A tryptophan sits in a loop at one end of this binding site, with other aromatic residues around it and an arginine-rich helix farther along. The target is a DUF4031 domain-containing protein from Actinomycetota, and the binder is a 79-residue minibinder.

Target sequence: MAVYVDNAFAVGNWGRWTGGGHLQADTPEELHEFAGRIGLRREWFQAKPGRPENDHYDLTRKGRERALELGAVDEDRAAGARRRRVIRQDRQTRGATAQADCW

Starting binder: SITFDEASIEEKEDLLQAIIEMLIDHKAVPGDPREQPDAWIAEAIRLFAYALGGPDGLTDDQKAELDAMGRPLLARRLQ

Structure prediction before any mutation:
């Protein structure tokens, strides 16, 4: 059970997001609860239909700092991509199994 | 952390795809990516270098690998 924050906006000009990152978690319940603790509104959640392992909140620099202070795991972009790939592969395996069972 | 050469093709693809998604979602490059993909791919490679290129960045060969990989990823995202 963990909440993760990366440094997606560390490089370049992202406007208000510059210096921030993406907030994710192991479960949607943990994500929304943690987001509320750091002052995010649920309406800011970015759902990614078809790719729910990509669901996230965007964080400003200050939001990222708060997330880290409250115990979010500091995750580099490569580590995040690996974690999401495992989730996607597991879902695809379960999806293939469930579809075969419907036959 | 892993280096560019330690990362598998799949790991590079996943990271590059995530960067492309972020550029599109935030309209981070001027212009239409369907009409000027070169600028979008160049920016994605630049950001990739910060994530996986190490202190010396990426070589020309590594950039060429990412360019070839990124163009289909961008095209698929835009469909």

That tryptophan is target W14. The binder's first helix runs across the site, and its second meets target V11 and W14. Each trial makes replacements in the working design, the best binder so far. All structures and outcomes are computed, and none has been checked by experiment.

Trial 1. Binder D14 lies against target R85 and forms salt bridges with R85 and R88. Is the D14G variant predicted to bind better or worse than the starting design?

Result: Far worse, and the binder can no longer be placed reliably. The starting interface seems to depend on those salt bridges, though glycine may also loosen the helix. The working design is unchanged.

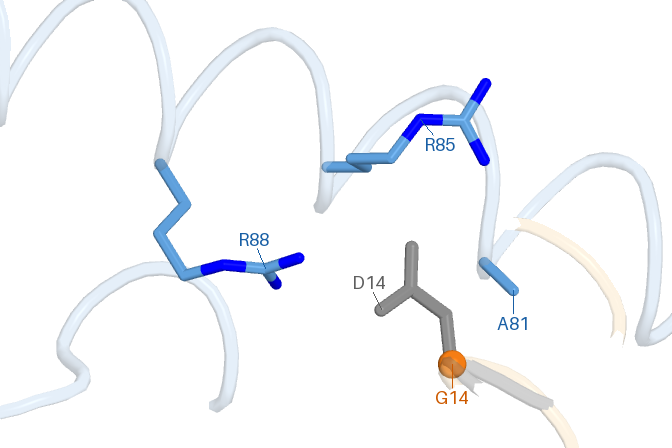
D14G overlaid on the earlier pose near target A81, R85 and R88, with the old side chain gray, the new one orange and target residues blue. Throughout, dashed lines are the polar contacts of just the one model drawn; the description keeps to bonds found in a majority of the models.

Trial 2. Binder A18 only grazes target R77 and R84. Does A18F weaken predicted binding?

Result: No, predicted binding is stronger. The ring settles against target H22, N54 and R84, probably filling space that alanine leaves empty. Binder D14 also gains a salt bridge to target R51, and binder Q17 a hydrogen bond to target N54. A18F is carried forward.

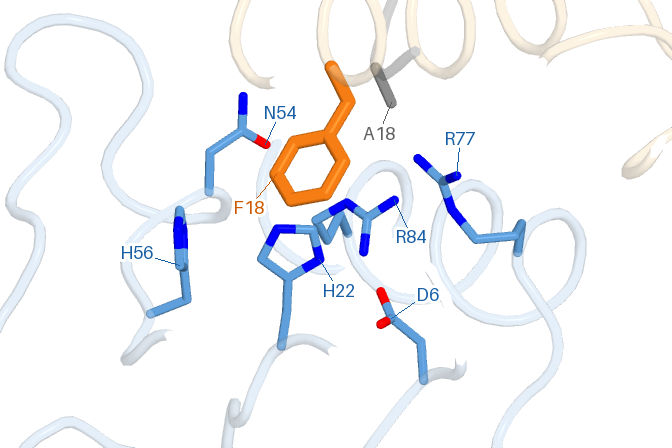
A18F with target H22, N54, H56, R77 and R84.

Trial 3. Binder M22 rests against target F9, W14 and H22. Is the computed effect of M22D on affinity positive, negative or null?

Result: Positive, and large. Aspartate stays in contact with target F9 and W14 and adds a hydrogen bond to H22. That polar pairing appears to outweigh having a like charge, target D58, close by. M22D joins the working design.

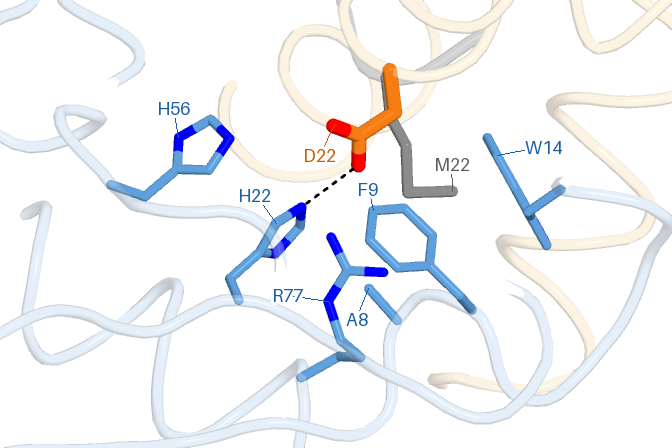
M22D with target F9, W14, H22 and R77.

Trial 4. Binder E10 touches target R85, binder F18 nestles among target H22, N54, H56 and R84, and binder D25 makes a salt bridge with target K48. Is E10K/F18V/D25L a predicted improvement?

Result: No, it is a large step backward, with no dependable model of the complex. Losing the ring or the salt bridge could be responsible, but the replacements cannot be judged separately. None is kept.

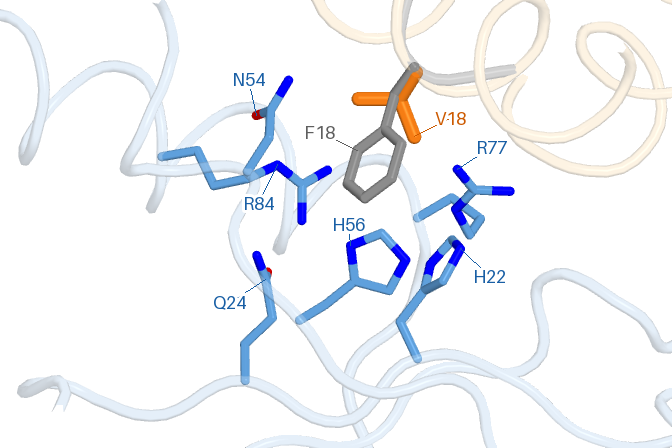
F18V overlaid on the earlier pose near target H22, N54, H56 and R84.

Trial 5. Binder F18 still lies among target H22, N54, H56 and R84. Is modelled binding up, down or flat after F18E?

Result: Down. Glutamate forms a salt bridge with target R84 but gives up the ring's packing, and binder Q17 loses its hydrogen bond to target N54. Filling this pocket seems to matter more than pairing with its charge, so F18 stays.

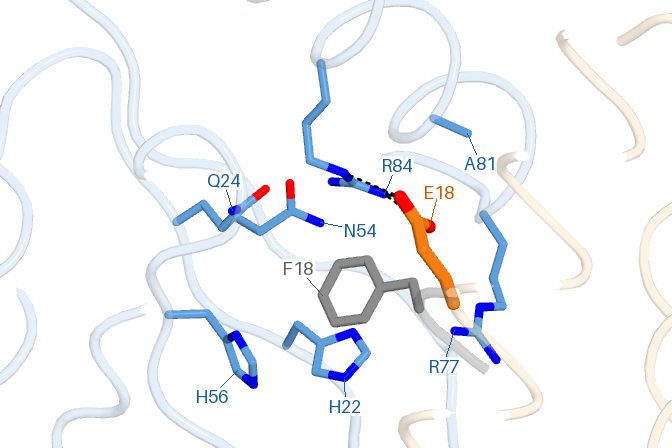
F18E with target H22, N54, H56 and R84.

Trial 6. Binder E11 makes a salt bridge with target R82, and binder F18 fills its pocket. Binder H26 touches target F9, W14 and W17 and hydrogen-bonds to D58. Imagine a version differing only by E11T/F18W/H26W: how would its predicted affinity compare?

Result: Far lower, with no convincing bound arrangement. Crowding by a tryptophan or the loss of the salt bridge might explain it, but no single replacement can be blamed. All are dropped.

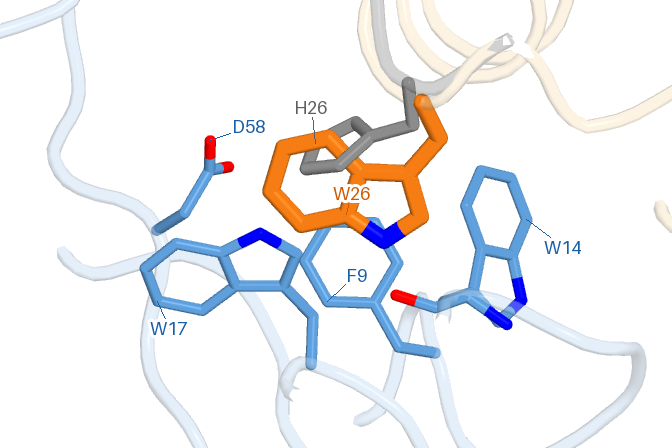
H26W overlaid on the earlier pose near target F9, W14, W17 and D58.

Trial 7. Binder S1 brushes target D76 and A78, binder E10 touches target R85, and binder D14 forms salt bridges with target R51 and R85. Is S1T/E10K/D14M expected to bind better or worse?

Result: Neither; it is about the same. Binder T1 makes no lasting contact, K10 still meets target R85, and binder M14 lies along target E53, R84, R85 and R88. That packing, with a new salt bridge from binder E11 to target R85, may offset the lost charge pairs. The working design stands.

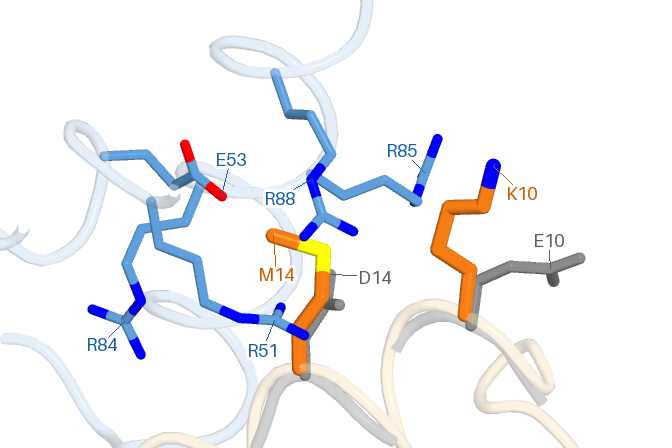
D14M and E10K with target R51, E53, R84, R85 and R88.

Trial 8. Binder D14 therefore retains its salt bridges to target R51 and R85. Does D14Y make for a weaker binder in the prediction?

Result: Yes, a weaker one. Tyrosine contacts target E53, A81 and R85 and hydrogen-bonds to R88, while binder L52 slips away from target A78. The contacts do not clearly explain the drop, though a rigid ring may fit here less easily than flexible methionine. D14Y is set aside.

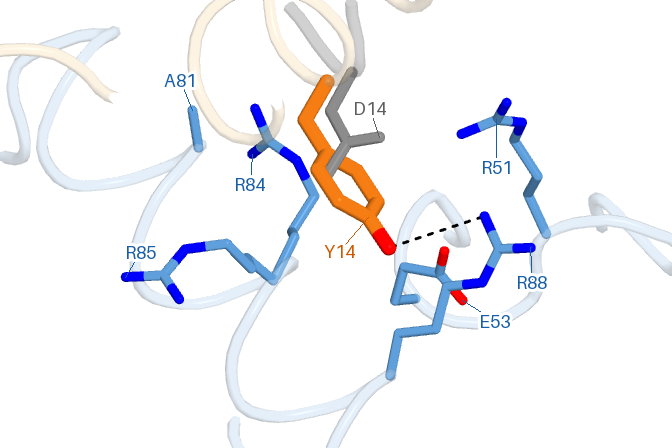
D14Y with target R51, E53, A81, R85 and R88.

Trial 9. Binder A7 just reaches target R82, binder D14 pairs with target R51 and R85, and binder G57 has no regular target partner. Is the modelled effect of A7L/D14G/G57A on affinity positive, negative or null?

Result: Positive. The new residues touch the target lightly or not at all, but their neighbors gain contacts. Binder E6 makes a backbone hydrogen bond with target R82, binder E10 hydrogen-bonds to target Q89, and binder E11 meets target A81. This end of the binder may be settling differently, though no single replacement can take the credit. D14G fares very differently in trial 1, so its effect evidently depends on the rest of the binder. All three replacements are carried forward.

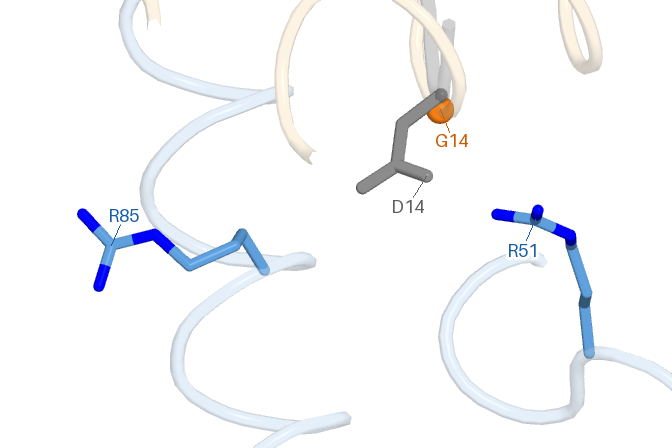
D14G with target R51 and R85.

Trial 10. Binder L52, in the second helix, makes only glancing contact with target A78. Does L52F improve on the working design's predicted binding?

Result: No, it is on par. The ring does reach target A78, as does binder L7, but covering more of this small side chain apparently adds little. L52 stays.

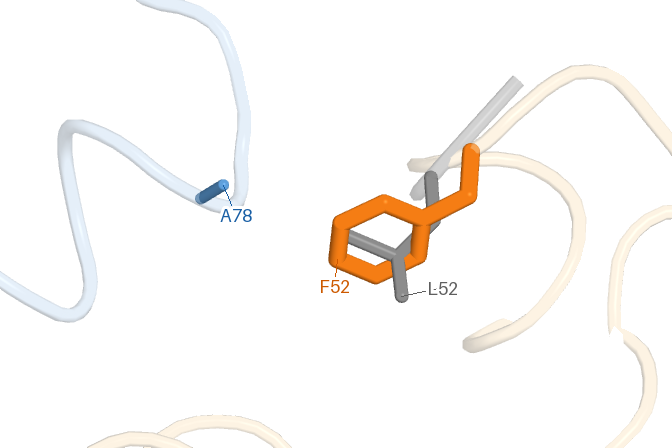
L52F with target A78.

Trial 11. Binder Y50 leans on target V11. Up, down or flat: where does computed binding go after Y50N?

Result: Flat. Asparagine also touches target V11, suggesting that this contact does not need an aromatic ring. The replacement is not adopted.

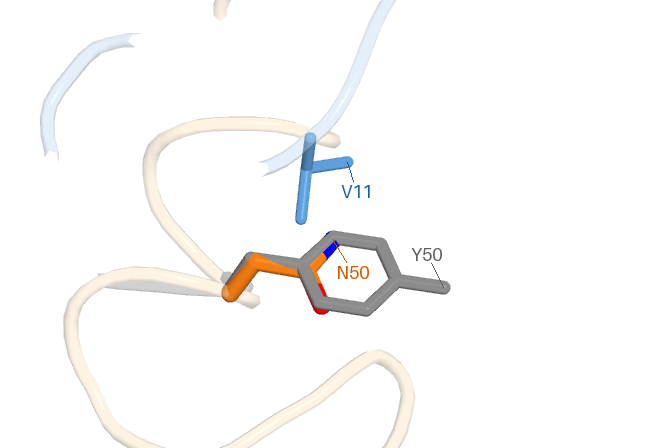
Y50N with target V11.

Trial 12. Binder L23 presses against target W14. If L23K were the only change, how would expected affinity compare?

Result: Far lower, and the binder's placement becomes uncertain. The likely cause is a charge forced into a nonpolar contact, where lysine would be poorly hydrated. L23 is retained.

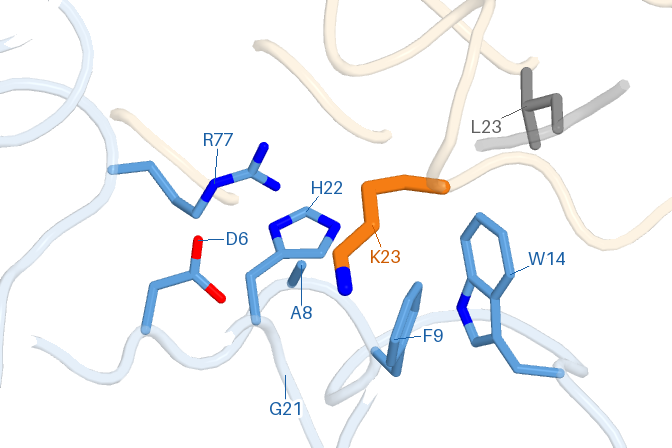
L23K overlaid on the earlier pose near target F9, W14, H22 and R77.

Trial 13. Binder E6 has a backbone hydrogen bond with target R82, binder D25 pairs with target K48, and binder E43 skims target G12. Would someone ordering E6G/D25N/E43K expect better or worse binding?

Result: Neither; the prediction hardly moves. Glycine keeps the backbone bond, which needs no side chain. Binder N25 only brushes target Q46 and K48, and binder K43 finds no steady partner. The salt bridge at binder position 25 seems dispensable in this combination. The working design is unchanged.

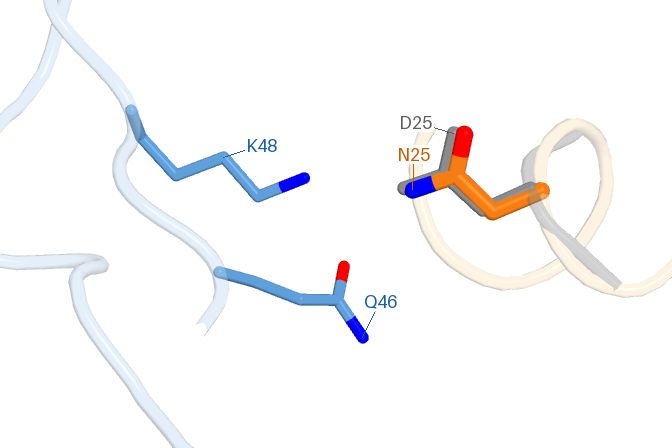
D25N with target Q46 and K48.

Trial 14. Binder H26 sits against target F9, W14 and W17 and hydrogen-bonds to D58. Does H26F weaken modelled binding?

Result: No, it is equivalent. Phenylalanine touches the same target residues without the hydrogen bond, so a ring of about this size may be what counts. H26 stays.

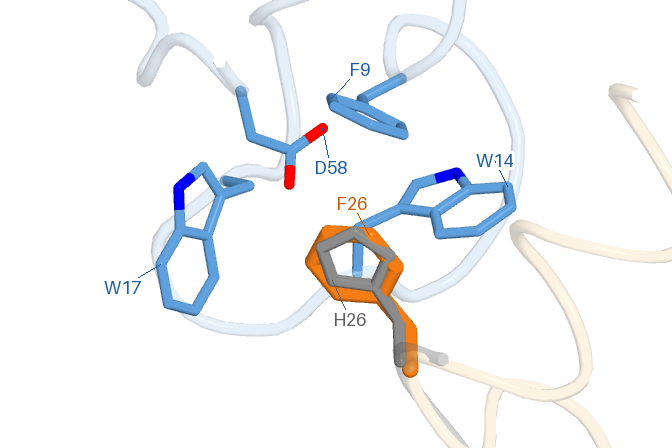
H26F with target F9, W14, W17 and D58.

Trial 15. Binder I2 touches target A78 and R82, binder D22 hydrogen-bonds to target H22 beside F9 and W14, and binder Y50 meets target V11. Is I2Q/D22Y/Y50E an improvement in predicted binding?

Result: No, it is a long step backward, leaving no trustworthy pose. Trial 3 makes the bulky tyrosine at binder position 22 a reasonable suspect, but the other replacements may contribute. None is kept.

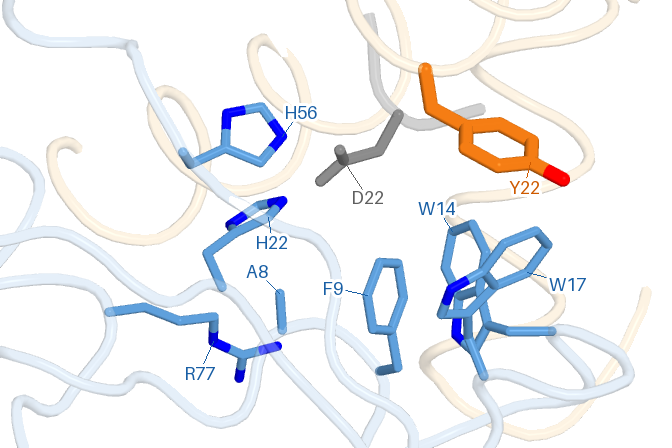
D22Y overlaid on the earlier pose near target F9, W14, H22 and R77.

Trial 16. Binder R46 lightly touches target V11 and G12. Is predicted binding up, down or flat after R46M?

Result: Flat. Methionine makes fuller contact with target V11, but this spot may be too peripheral to matter much. R46 remains.

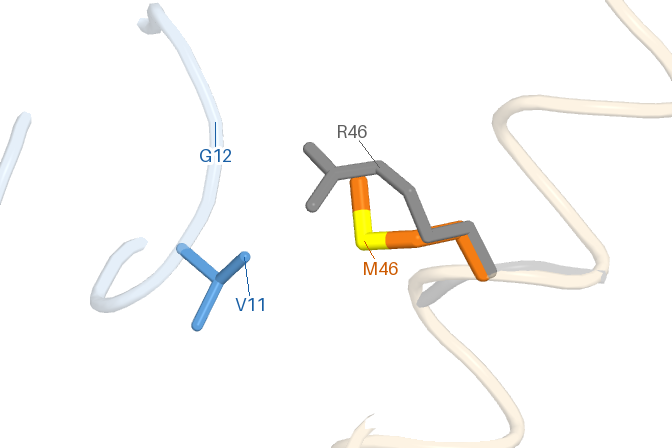
R46M with target V11 and G12.

Trial 17. Binder F18 contacts target H22, N54, H56 and R84. Picture the working design with F18W alone: how would its computed affinity compare?

Result: Roughly unchanged. Tryptophan keeps those contacts and adds target Q24, so the pocket seems to accept either ring. This points toward the other replacements, or the combination, in trial 6, although the working design has since changed. F18 stays.

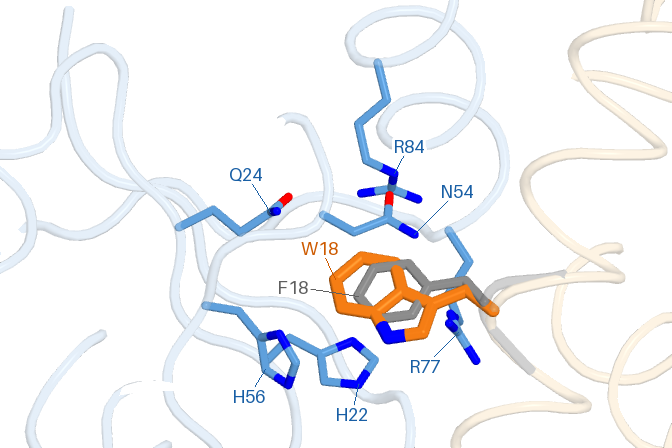
F18W with target H22, Q24, N54, H56 and R84.

The best design overall is the one from trial 9, which carries A7L/D14G/A18F/M22D/G57A. It is predicted to bind far better than the start, and its interface is modelled with confidence.

Final binder: SITFDELSIEEKEGLLQFIIEDLIDHKAVPGDPREQPDAWIAEAIRLFAYALGGPDALTDDQKAELDAMGRPLLARRLQ

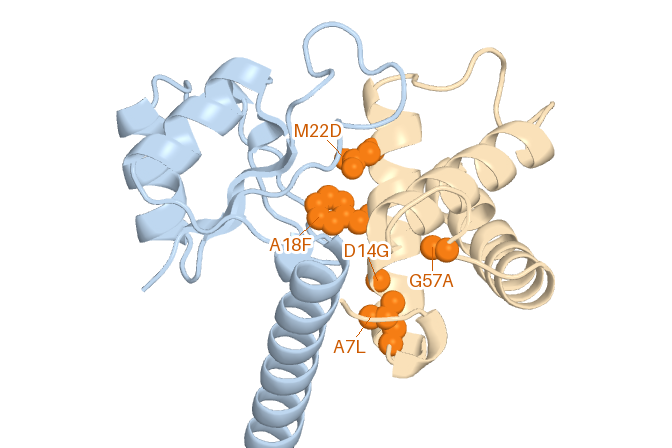
The whole final complex, with the target pale blue, the binder pale orange and side chains that differ from the start as orange spheres.

The predictions favor a binder whose first helix carries the interface through positions 18, 22, 23 and 26. They prefer an aromatic ring at 18, against target H22, N54, H56 and R84, and an aspartate at 22 that can hydrogen-bond to target H22. Beside target W14, they favor a nonpolar leucine at binder position 23 and a modest ring, histidine or phenylalanine, at 26.

Along the target's arginine-rich helix, the best design pairs binder E11 with target R82 and R85, although that glutamate is never tested alone. Binder position 14 depends on context, with glycine succeeding only alongside other replacements. Single replacements at binder positions 46, 50 and 52 make little difference. The choices to avoid, by these predictions, are glutamate at 18, lysine at 23 and tyrosine at 14, and, less certainly, valine at 18 or a bulky ring such as tyrosine at 22 or tryptophan at 26.